# Antibody Fv edits against a *Rhodocollybia butyracea* protein

The target was the bacteriophage T5 Orf172 DNA-binding domain-containing protein from *Rhodocollybia butyracea*, possibly a single domain of it.

Target sequence: MARCPTHVLHKLILYRILHAISAADGWGVVYILFEGMTQAGDWIVKIGMSTDLIRRLCEHDRVCPNPARVPLDWIPVNFRRRQEVLLHLRTEIFCVDRPRTLCPFCQRRHAELFTLRPNDVQRVLSALKRLS

Starting Fv, numbered sequentially along each chain: VH: EVQLQESGPSLVKPSQTLSLTCSVTGDSITRDFWSWIRKFPGNKLEYMGYIDSSGGTYYHPSLKSRISITRDTSKNQHYLQLSSVTTEDTATYYCANYNLQYWGEGTLVTVSA VL: DIVLTQSPATLSVTPGDSVSLSCRASQSLSINLHWYQQKSHESPRLLIKYIILRTSGIPSRFSGSGSGTDFTLSINSVETEDFGMYFCQQDRSNTITFGGGTKLEIK

This is the structural model for those sequences.
Amino acid sequence: MARCPTHVLHKLILYRILHAISAADGWGVVYILFEGMTQAGDWIVKIGMSTDLIRRLCEHDRVCPNPARVPLDWIPVNFRRRQEVLLHLRTEIFCVDRPRTLCPFCQRRHAELFTLRPNDVQRVLSALKRLS
Amino acid sequence: EVQLQESGPSLVKPSQTLSLTCSVTGDSITRDFWSWIRKFPGNKLEYMGYIDSSGGTYYHPSLKSRISITRDTSKNQHYLQLSSVTTEDTATYYCANYNLQYWGEGTLVTVSA
Amino acid sequence: DIVLTQSPATLSVTPGDSVSLSCRASQSLSINLHWYQQKSHESPRLLIKYIILRTSGIPSRFSGSGSGTDFTLSINSVETEDFGMYFCQQDRSNTITFGGGTKLEIK
């Protein structure tokens, strides 16, 4: 999927802020995982959500045994699905890429990945902390 | 917000068991893993081990035969026991959380005949 | 065990100087390299996690860089409160280890 222009991302963020919360949404955790680096030294991270962070991390390791994976940070939130989508949209504004290439560890194409310049990793972590 | 404080004897005789308590305030000890670290004279730091949220433990291989880390969730405390101490166990002992972000003040334990 | 070698062992500077502290690992660490400060009579304080990420409350004059086996903590314009010990620490392996430390002292 081609990246959306910044002004479109801002409109999608506003829509999600104003949109009614799904009945299936509720308390959970939004988290950020380090998944690897590009040859240029940019960081590849995954932004996800779960109702049980430890169980979810074990599932990631079981399904995709990436030895470089590191949980960078997480935050409990009242509406995990909405908050994950908002963090995705905000991160896409400044990410280098949304990689969807075939994973060498599990042979699947992962969603939810972002390529970030090293200086932008701290910005994403700050945005995560503001979800609460 | 999380605060840790070590307590226990400052002087232990060789061959005895060193016993320390870490008291945690500001969060429940069931929400993290808890570590012990020591600093020898000469500024050398050694990671000793941790206790996880289910009560499982990890110990540094060099200490595995002598170390025990336990907890009491009702008191919000975790404990270090190191048996058969020698003068080489003289150090400042710290408790910390798993990712070593929150540290206690440290307590000097001297092992001396 | 992964050995972390810090250099120099002692660094004598005047407040206002900029300095770099080295940490070298016996194996590649990916991003699993962290920096601590310990001042006299205080507990270690986590400055930087995962090579580059300053923890809350750490001034921007502290920065980290490096990759693989070679890592640097930089302090831009040292202040009087910065004197003390600095340690690197790795958690790439199940056995956590620390470097031997660099003492930053006033010239």
């Amino acid at each position: 999927m081609a990246r959306c222009p910044t002004h479109v991302l801002h409109k999608l963020i506003l829509y999600r802020i104003l949109h009614a919360i799904s009945a299936a949404d509720g308390w959970g955790v939004v988290y950020i995982l380090f998944e690897g680096m590009t040859q240029a030294g940019d960081w590849i991270v995954k932004i996800g959500m779960s109702t049980d962070l430890i169980r979810r991390l074990c599932e990631h390791d079981r399904v995709c045994p990436n030895p470089a994976r590191v949980p960078l940070d997480w935050i409990p939130v009242n509406f995990r699905r909405r908050q994950e989508v908002l963090l995705h949209l905000r991160t896409e504004i400044f990410c280098v890429d949304r990689p969807r290439t075939l994973c060498p560890f599990c042979q699947r194409r992962h969603a939810e990945l972002f390529t970030l310049r090293p200086n932008d990793v701290q910005r994403v972590l700050s945005a995560l902390k503001r979800l609460s | 917000e999380v605060q840790l404080q070590e307590s226990g004897p400052s002087l232990v005789k060789p061959s005895q068991t060193l016993s320390l308590t870490c008291s945690v305030t500001g969060d429940s000890i069931t929400r993290d893993f808890w570590s012990w670290i020591r600093k020898f004279p000469g500024n050398k730091l050694e990671y000793m081990g941790y206790i996880d949220s289910s009560g499982g433990t990890y110990y540094h291989p060099s200490l595995k035969s002598r170390i025990s880390i336990t907890r009491d969730t009702s008191k919000n405390q975790h404990y270090l026991q190191l048996s058969s101490v020698t003068t080489e166990d003289t150090a400042t002992y710290y408790c910390a959380n798993y990712n070593l972000q929150y540290w206690g003040e440290g307590t000097l334990v001297t092992v001396s005949a | 065990d992964i050995v972390l070698t810090q250099s120099p062992a002692t660094l004598s500077v005047t407040p206002g100087d900029s300095v770099s502290l080295s940490c070298r690992a016996s194996q590649s660490l990916s991003i699993n390299l962290h920096w601590y400060q310990q001042k006299s009579h205080e507990s270690p304080r986590l400055l930087i996690k995962y090579i580059i990420l300053r923890t809350s409350g750490i001034p921007s004059r502290f920065s980290g860089s490096g990759s693989g086996t070679d890592f640097t903590l930089s302090i831009n314009s040292v202040e009087t409160e910065d004197f003390g010990m600095y340690f690197c620490q790795q958690d790439r392996s199940n056995t956590i280890t620390f470097g031997g430390g660099t003492k930053l002292e006033i010239k």

All structures and binding changes were predicted by computation, and none was confirmed by measurement.

## Trial 1

Light Ile31→Thr + light Leu53→Glu left the Fv a far weaker predicted binder. In the parent sequence, light Ile31 in CDR-L1 lay against target Phe34, Trp43 and Val70, while light Leu53 in CDR-L2 met Val121, Gln122 and Leu125 on a target helix. The variant could not be placed reliably on the target. Both edits put polar groups against largely hydrophobic surfaces, a plausible cost, though their effects could not be separated. Neither was kept.

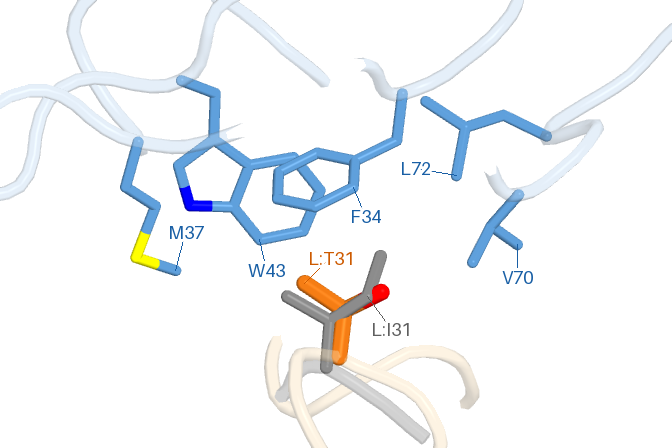
Light Ile31→Thr, laid onto the parent's pose near target Phe34, Trp43 and Val70, with the old side chain gray, the new one orange and the target's residues blue. These views use one predicted model apiece and draw its polar contacts as dashes; some don't hold up in repeat predictions, and the text doesn't count them.

## Trial 2

For light Tyr50→Trp + light Leu53→Ser, predicted affinity fell far below that of the parent sequence. Light Tyr50 in CDR-L2 had rested on the target strand residues Val70 and Leu72. No dependable binding mode emerged for the variant. Tryptophan may have been too bulky for that strand, or serine too small and polar to cover target Val121 and Leu125. The parent sequence stayed.

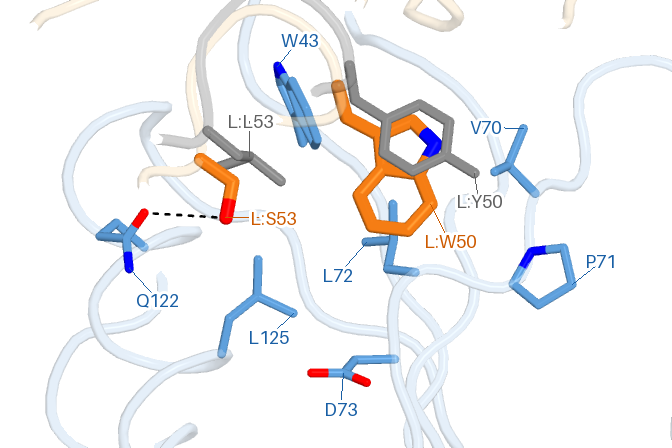
Light Tyr50→Trp + light Leu53→Ser, with target Val70, Leu72, Gln122 and Leu125 among the residues drawn.

## Trial 3

Light Tyr50→Val + light Leu53→Phe, placed in the parent sequence, shifted predicted binding very unfavorably. The contacts of light 50 with the target strand and light 53 with the helix gave way to an uncertain placement. Both replacements were hydrophobic, so shape probably mattered too: valine has less reach than tyrosine, and phenylalanine is larger and flatter than leucine. Both were discarded.

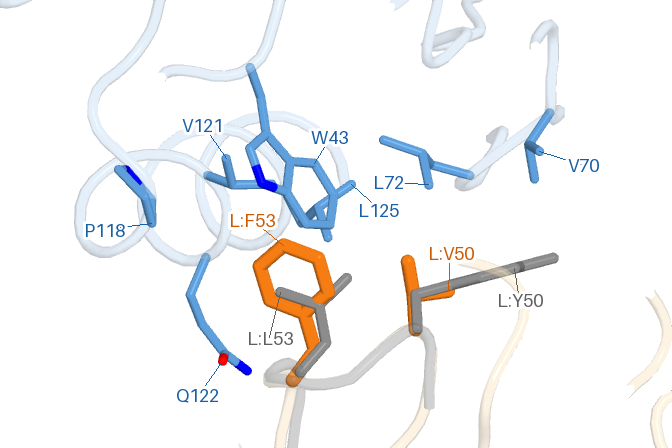
Light Tyr50→Val + light Leu53→Phe, laid onto the parent's pose near target Val70, Leu72, Val121 and Leu125.

## Trial 4

With light Leu53→Trp + light Arg54→Gln, the Fv was predicted to grip the target far worse, and its position became unresolved. Light Arg54 had made a backbone hydrogen bond to target Gln122, which glutamine could in principle also make. Crowding by tryptophan against target Val121 and Leu125 therefore seemed the likelier problem, although the pair did not isolate it. The parent sequence was unchanged.

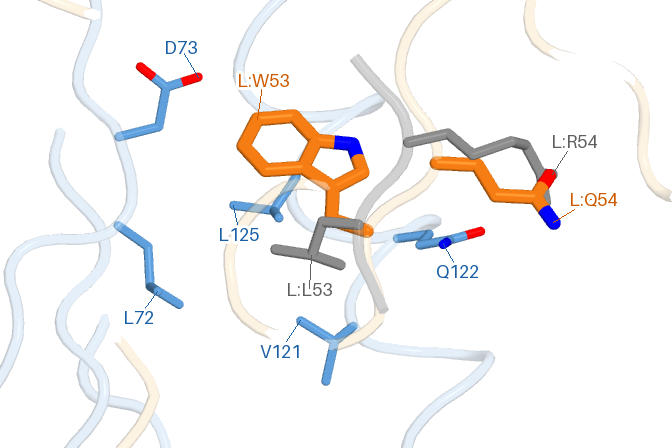
Light Leu53→Trp + light Arg54→Gln near target Val121, Gln122 and Leu125.

## Trial 5

Bearing heavy Ser54→Asn + light Ile52→Ala, the Fv was predicted to bind less strongly. Heavy 54 in CDR-H2 had no persistent target contact in either form. Light Ile52 in CDR-L2 had bridged target Trp43 and Pro118, whereas alanine only grazed target Gln122. The pose moved and light Leu53 reached target Trp43, but this apparently did not make up for the missing hydrophobic bulk. Neither edit was carried forward.

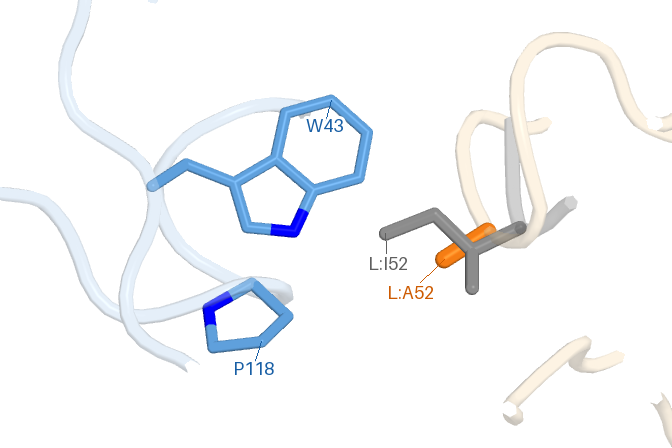
Light Ile52→Ala beside target Trp43 and Pro118.

## Trial 6

Within CDR-L1, light Ser30→Thr did not appreciably alter predicted affinity. Serine had brushed target Phe34 and Ala68, and threonine brushed only Ala68. One short hydroxyl side chain had replaced another without forming a firm contact, which fitted the neutral result. Serine stayed in the parent sequence.

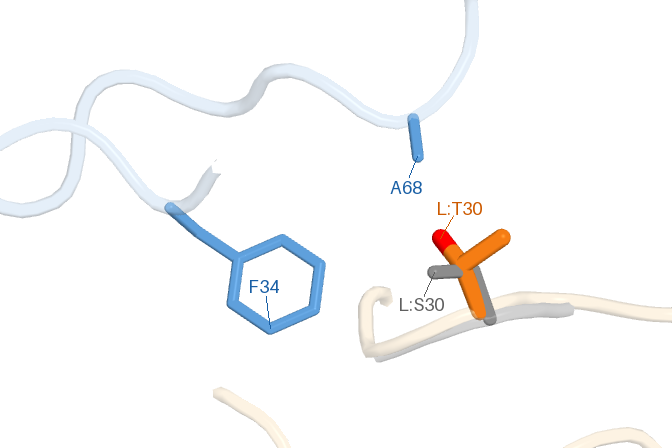
Light Ser30→Thr beside target Phe34 and Ala68.

## Trial 7

Heavy Thr30→Phe + light Arg54→Trp made the Fv a stronger predicted binder. Light Trp54 preserved the backbone hydrogen bond to target Gln122 and also lay against that residue, as a broad ring can. Heavy 30 in CDR-H1 had no steady contact before or after. The pose shifted, bringing light Leu53 onto target Trp43. The added packing offered an explanation, but neither edit could take the credit alone. Both entered the parent sequence.

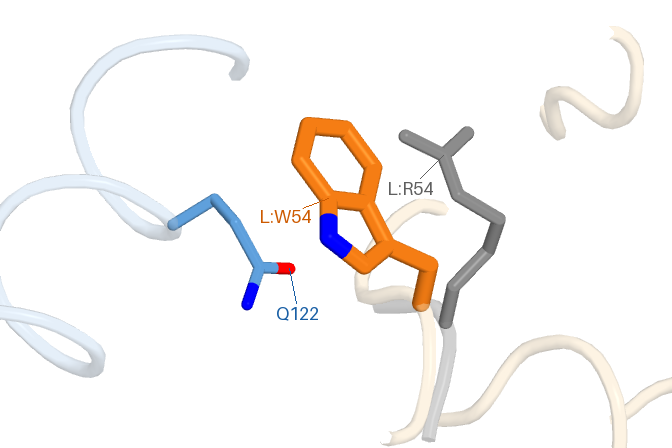
Light Arg54→Trp beside target Gln122.

## Trial 8

For light Ser30→Asn, predicted affinity rose above that of the parent sequence. Serine had only skimmed target Phe34. Asparagine settled against target Ala68 and hydrogen-bonded to its backbone. Its amide extends farther than the hydroxyl of serine or threonine, which probably let it reach a backbone group in this target loop. The edit was carried forward.

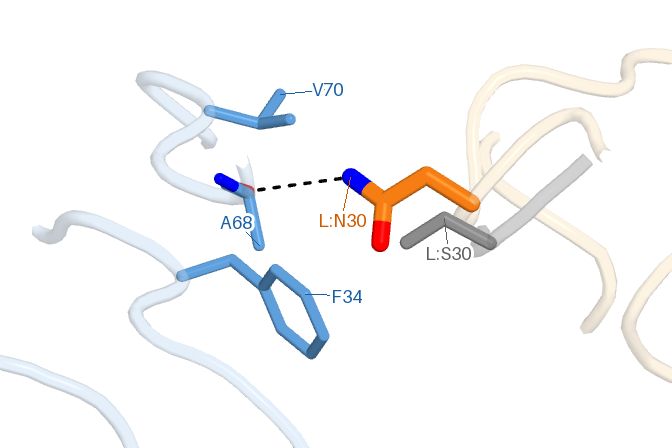
Light Ser30→Asn near target Phe34, Ala68 and Val70.

## Trial 9

Introducing light Tyr50→Phe + light Leu53→Gly moved predicted binding sharply for the worse. Phenylalanine held the same target residues as tyrosine, Val70 and Leu72. Glycine gave up leucine's contacts with target Val121 and Leu125 and made a backbone hydrogen bond to target Gln122.

The neighbors rearranged as well. Light Ile52 gained contact with target Val121 and a backbone hydrogen bond to Gln122, while light Trp54 lost both of its interactions with Gln122. This pointed toward glycine, whose flexibility and lack of a side chain may have unsettled the loop. The pair was dropped.

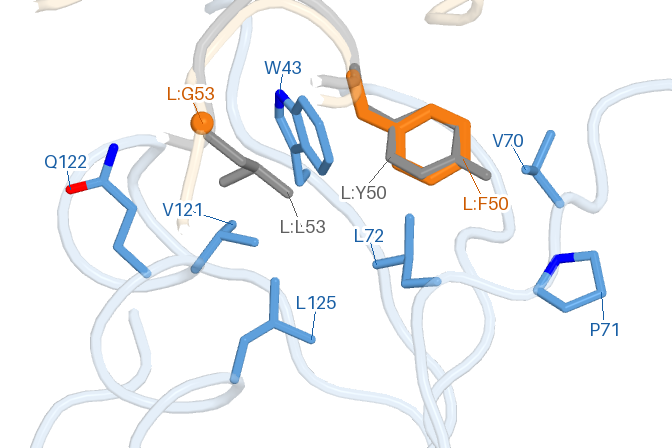
Light Tyr50→Phe + light Leu53→Gly, with target Val70, Leu72, Val121, Gln122 and Leu125 among the residues drawn.

## Trial 10

With light Ile52→Phe, the modelled grip on the target was worse. The ring still met target Trp43 and Pro118. Elsewhere, heavy Phe30 reached target Leu53, light Lys49 formed a salt bridge with target Asp73, and light Tyr50 hydrogen-bonded to the backbone of target Pro71. Light Asn30 lost its packing against target Ala68. These mostly added contacts did not explain the decline, though the ring may have fitted less well than a branched chain. Isoleucine was retained.

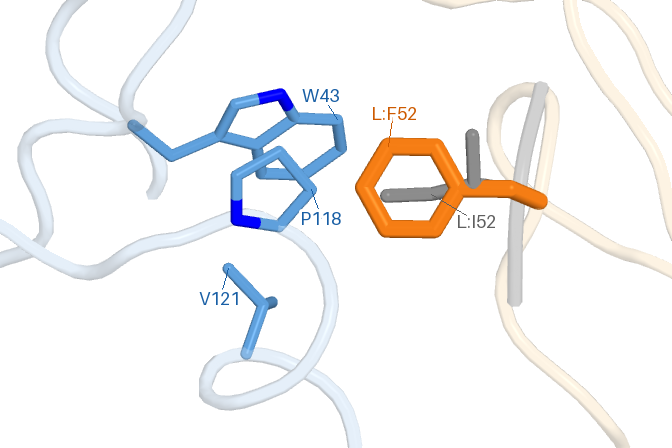
Light Ile52→Phe near target Trp43, Pro118 and Val121.

## Trial 11

Carrying heavy Trp34→Val + light Tyr50→Phe, the Fv was predicted to bind more strongly. Light Phe50 kept the contacts with target Val70 and Leu72, so the tyrosine hydroxyl appeared dispensable. Heavy 34 made no lasting target contact in either form, but its CDR-H1 neighbors gained some: heavy Ile29 met target Trp74, and heavy Phe30 met the target helix residues Leu53 and Ile54.

Removing the large tryptophan may have let that loop settle against the target, although the two edits were not separated. The result also strengthened the case against glycine in trial 9. Both edits joined the parent sequence.

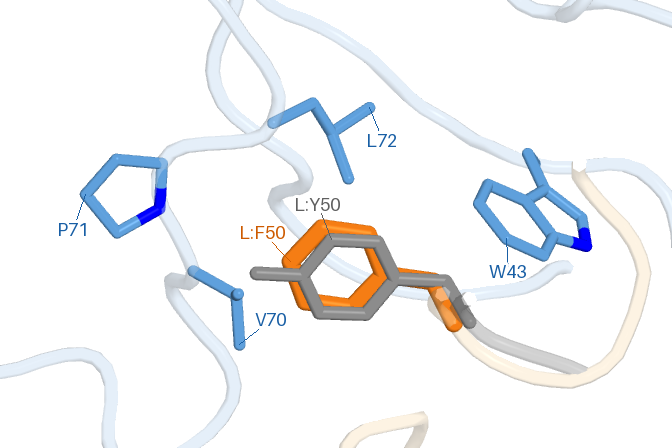
Light Tyr50→Phe near target Trp43, Val70, Pro71 and Leu72.

## Trial 12

Within CDR-L2, light Phe50→Gly greatly decreased predicted affinity. The ring had covered target Val70 and Leu72, and without it the Fv had no well-defined position on the target. This single edit showed how much the modelled complex depended on light 50, probably for both hydrophobic contact and loop shape. Phenylalanine stayed.

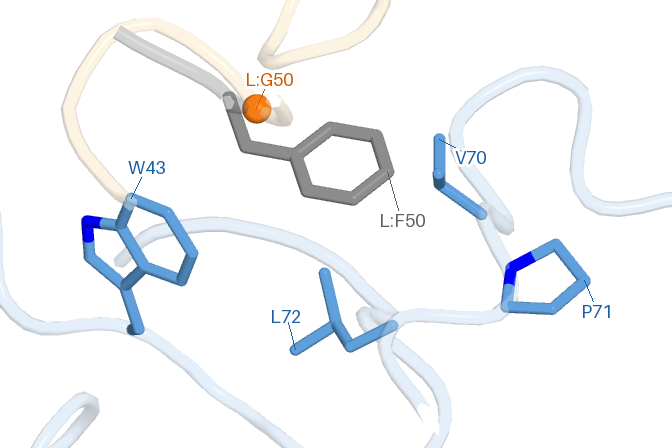
Light Phe50→Gly near target Trp43, Val70, Pro71 and Leu72.

## Trial 13

Light Phe50→Leu left the Fv a weaker predicted binder, though the drop was smaller than with glycine. Leucine kept contact with target Val70 but not Leu72. A salt bridge between light framework residue Lys49 and target Asp73, present in the parent sequence by this stage, also disappeared. An aliphatic chain seemed only a partial substitute for the ring, which may have helped to position the adjacent lysine. The edit was not kept.

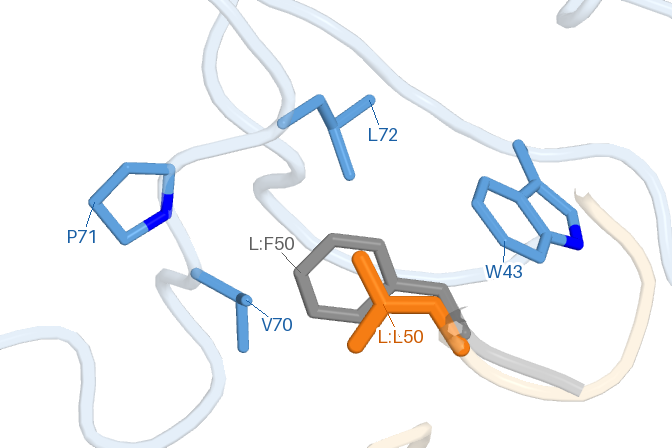
Light Phe50→Leu near target Trp43, Val70, Pro71 and Leu72.

## Trial 14

For light Asn32→Ile + light Ile52→Glu, predicted affinity showed a large decline from the parent sequence. Light Ile32 in CDR-L1 turned a marginal contact with target Val70 into a close one. Light Glu52 remained against target Trp43 and Pro118 and added a hydrogen bond to Trp43.

However, heavy Phe30 came away from target Leu53 and Ile54, and heavy Tyr98 lost its hydrogen bond to target Trp74. Those losses, and the cost of burying a carboxylate among hydrophobic residues, may have outweighed the local gains. Neither edit was tested alone, and both were dropped.

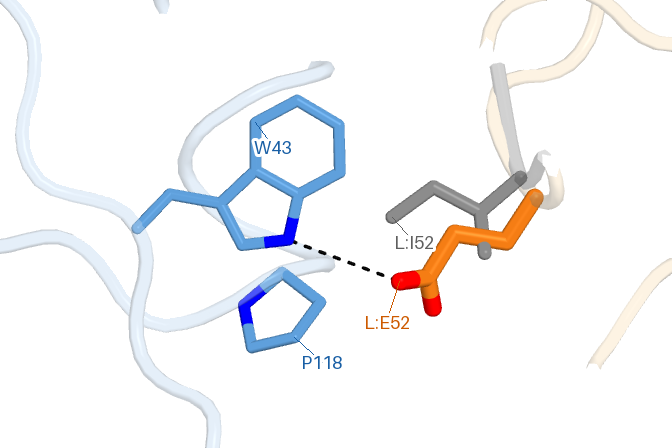
Light Ile52→Glu beside target Trp43 and Pro118.

## Trial 15

Heavy Tyr98→Val + light Phe50→Leu, placed in the parent sequence, shifted predicted binding very unfavorably. Heavy Tyr98 in CDR-H3 had hydrogen-bonded to target Trp74, whereas the short, nonpolar valine made no stable contact. Heavy Phe30 also lost target Leu53.

Light Leu50 reached both target Val70 and Leu72 this time, yet the salt bridge from light Lys49 to target Asp73 was again absent. Because leucine alone had caused a smaller decline, removing the tyrosine probably added to the cost. The parent sequence stood.

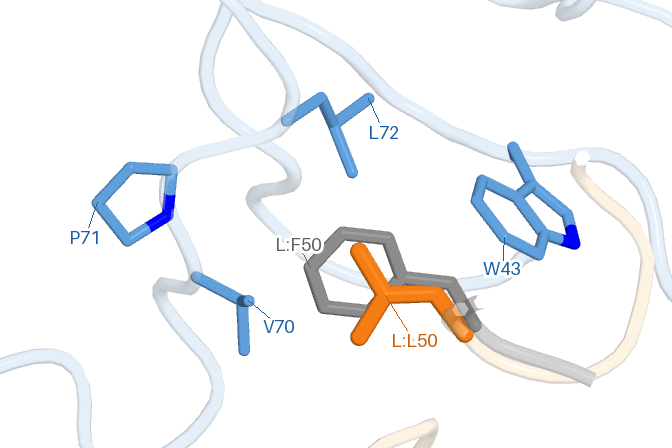
Light Phe50→Leu near target Trp43, Val70, Pro71 and Leu72.

## Final design

The best design came from trial 11 and carried heavy Thr30→Phe + heavy Trp34→Val + light Ser30→Asn + light Tyr50→Phe + light Arg54→Trp. It was predicted to bind far better than the starting Fv, with a confidently modelled interface.

Final sequence: VH: EVQLQESGPSLVKPSQTLSLTCSVTGDSIFRDFVSWIRKFPGNKLEYMGYIDSSGGTYYHPSLKSRISITRDTSKNQHYLQLSSVTTEDTATYYCANYNLQYWGEGTLVTVSA VL: DIVLTQSPATLSVTPGDSVSLSCRASQSLNINLHWYQQKSHESPRLLIKFIILWTSGIPSRFSGSGSGTDFTLSINSVETEDFGMYFCQQDRSNTITFGGGTKLEIK

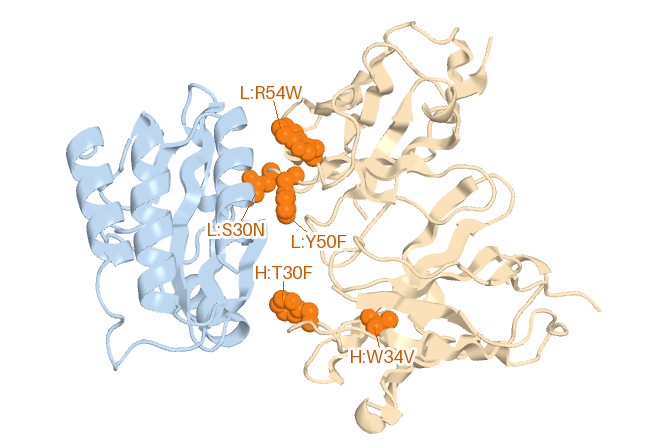
The whole final complex, with the target pale blue, the binder pale orange and the side chains that differ from the start shown as orange spheres.

## What the predictions favored

The predictions favored a closely fitted hydrophobic core on the light chain. Light 50 did best with phenylalanine over target Val70 and Leu72, and light 52 with isoleucine against Trp43 and Pro118. Light Ile31 covered target Phe34, Trp43 and Val70, and light Leu53 covered Trp43, Val121 and Leu125. Every variant replacing either of those two fared far worse, though each carried a second edit.

Around this core, the favored design paired polar groups with specific partners. Light Asn30 and Arg92 hydrogen-bonded to the target backbone at Ala68 and Pro67, respectively, and light Lys49 met target Asp73. Light Trp54 combined packing with a backbone hydrogen bond at target Gln122. On the heavy chain, Ile29, Phe30 and Tyr98 converged on target Trp74, and Phe30 also covered target Leu53 and Ile54, contacts that accompanied the smaller valine at heavy 34.

The predictions disfavored glycine or leucine at light 50 and phenylalanine at light 52. Paired edits also argued against shrinking, enlarging or charging the core side chains at light 52 and 53, and against removing heavy Tyr98. A new local contact was a poor guide when contacts elsewhere were lost with it.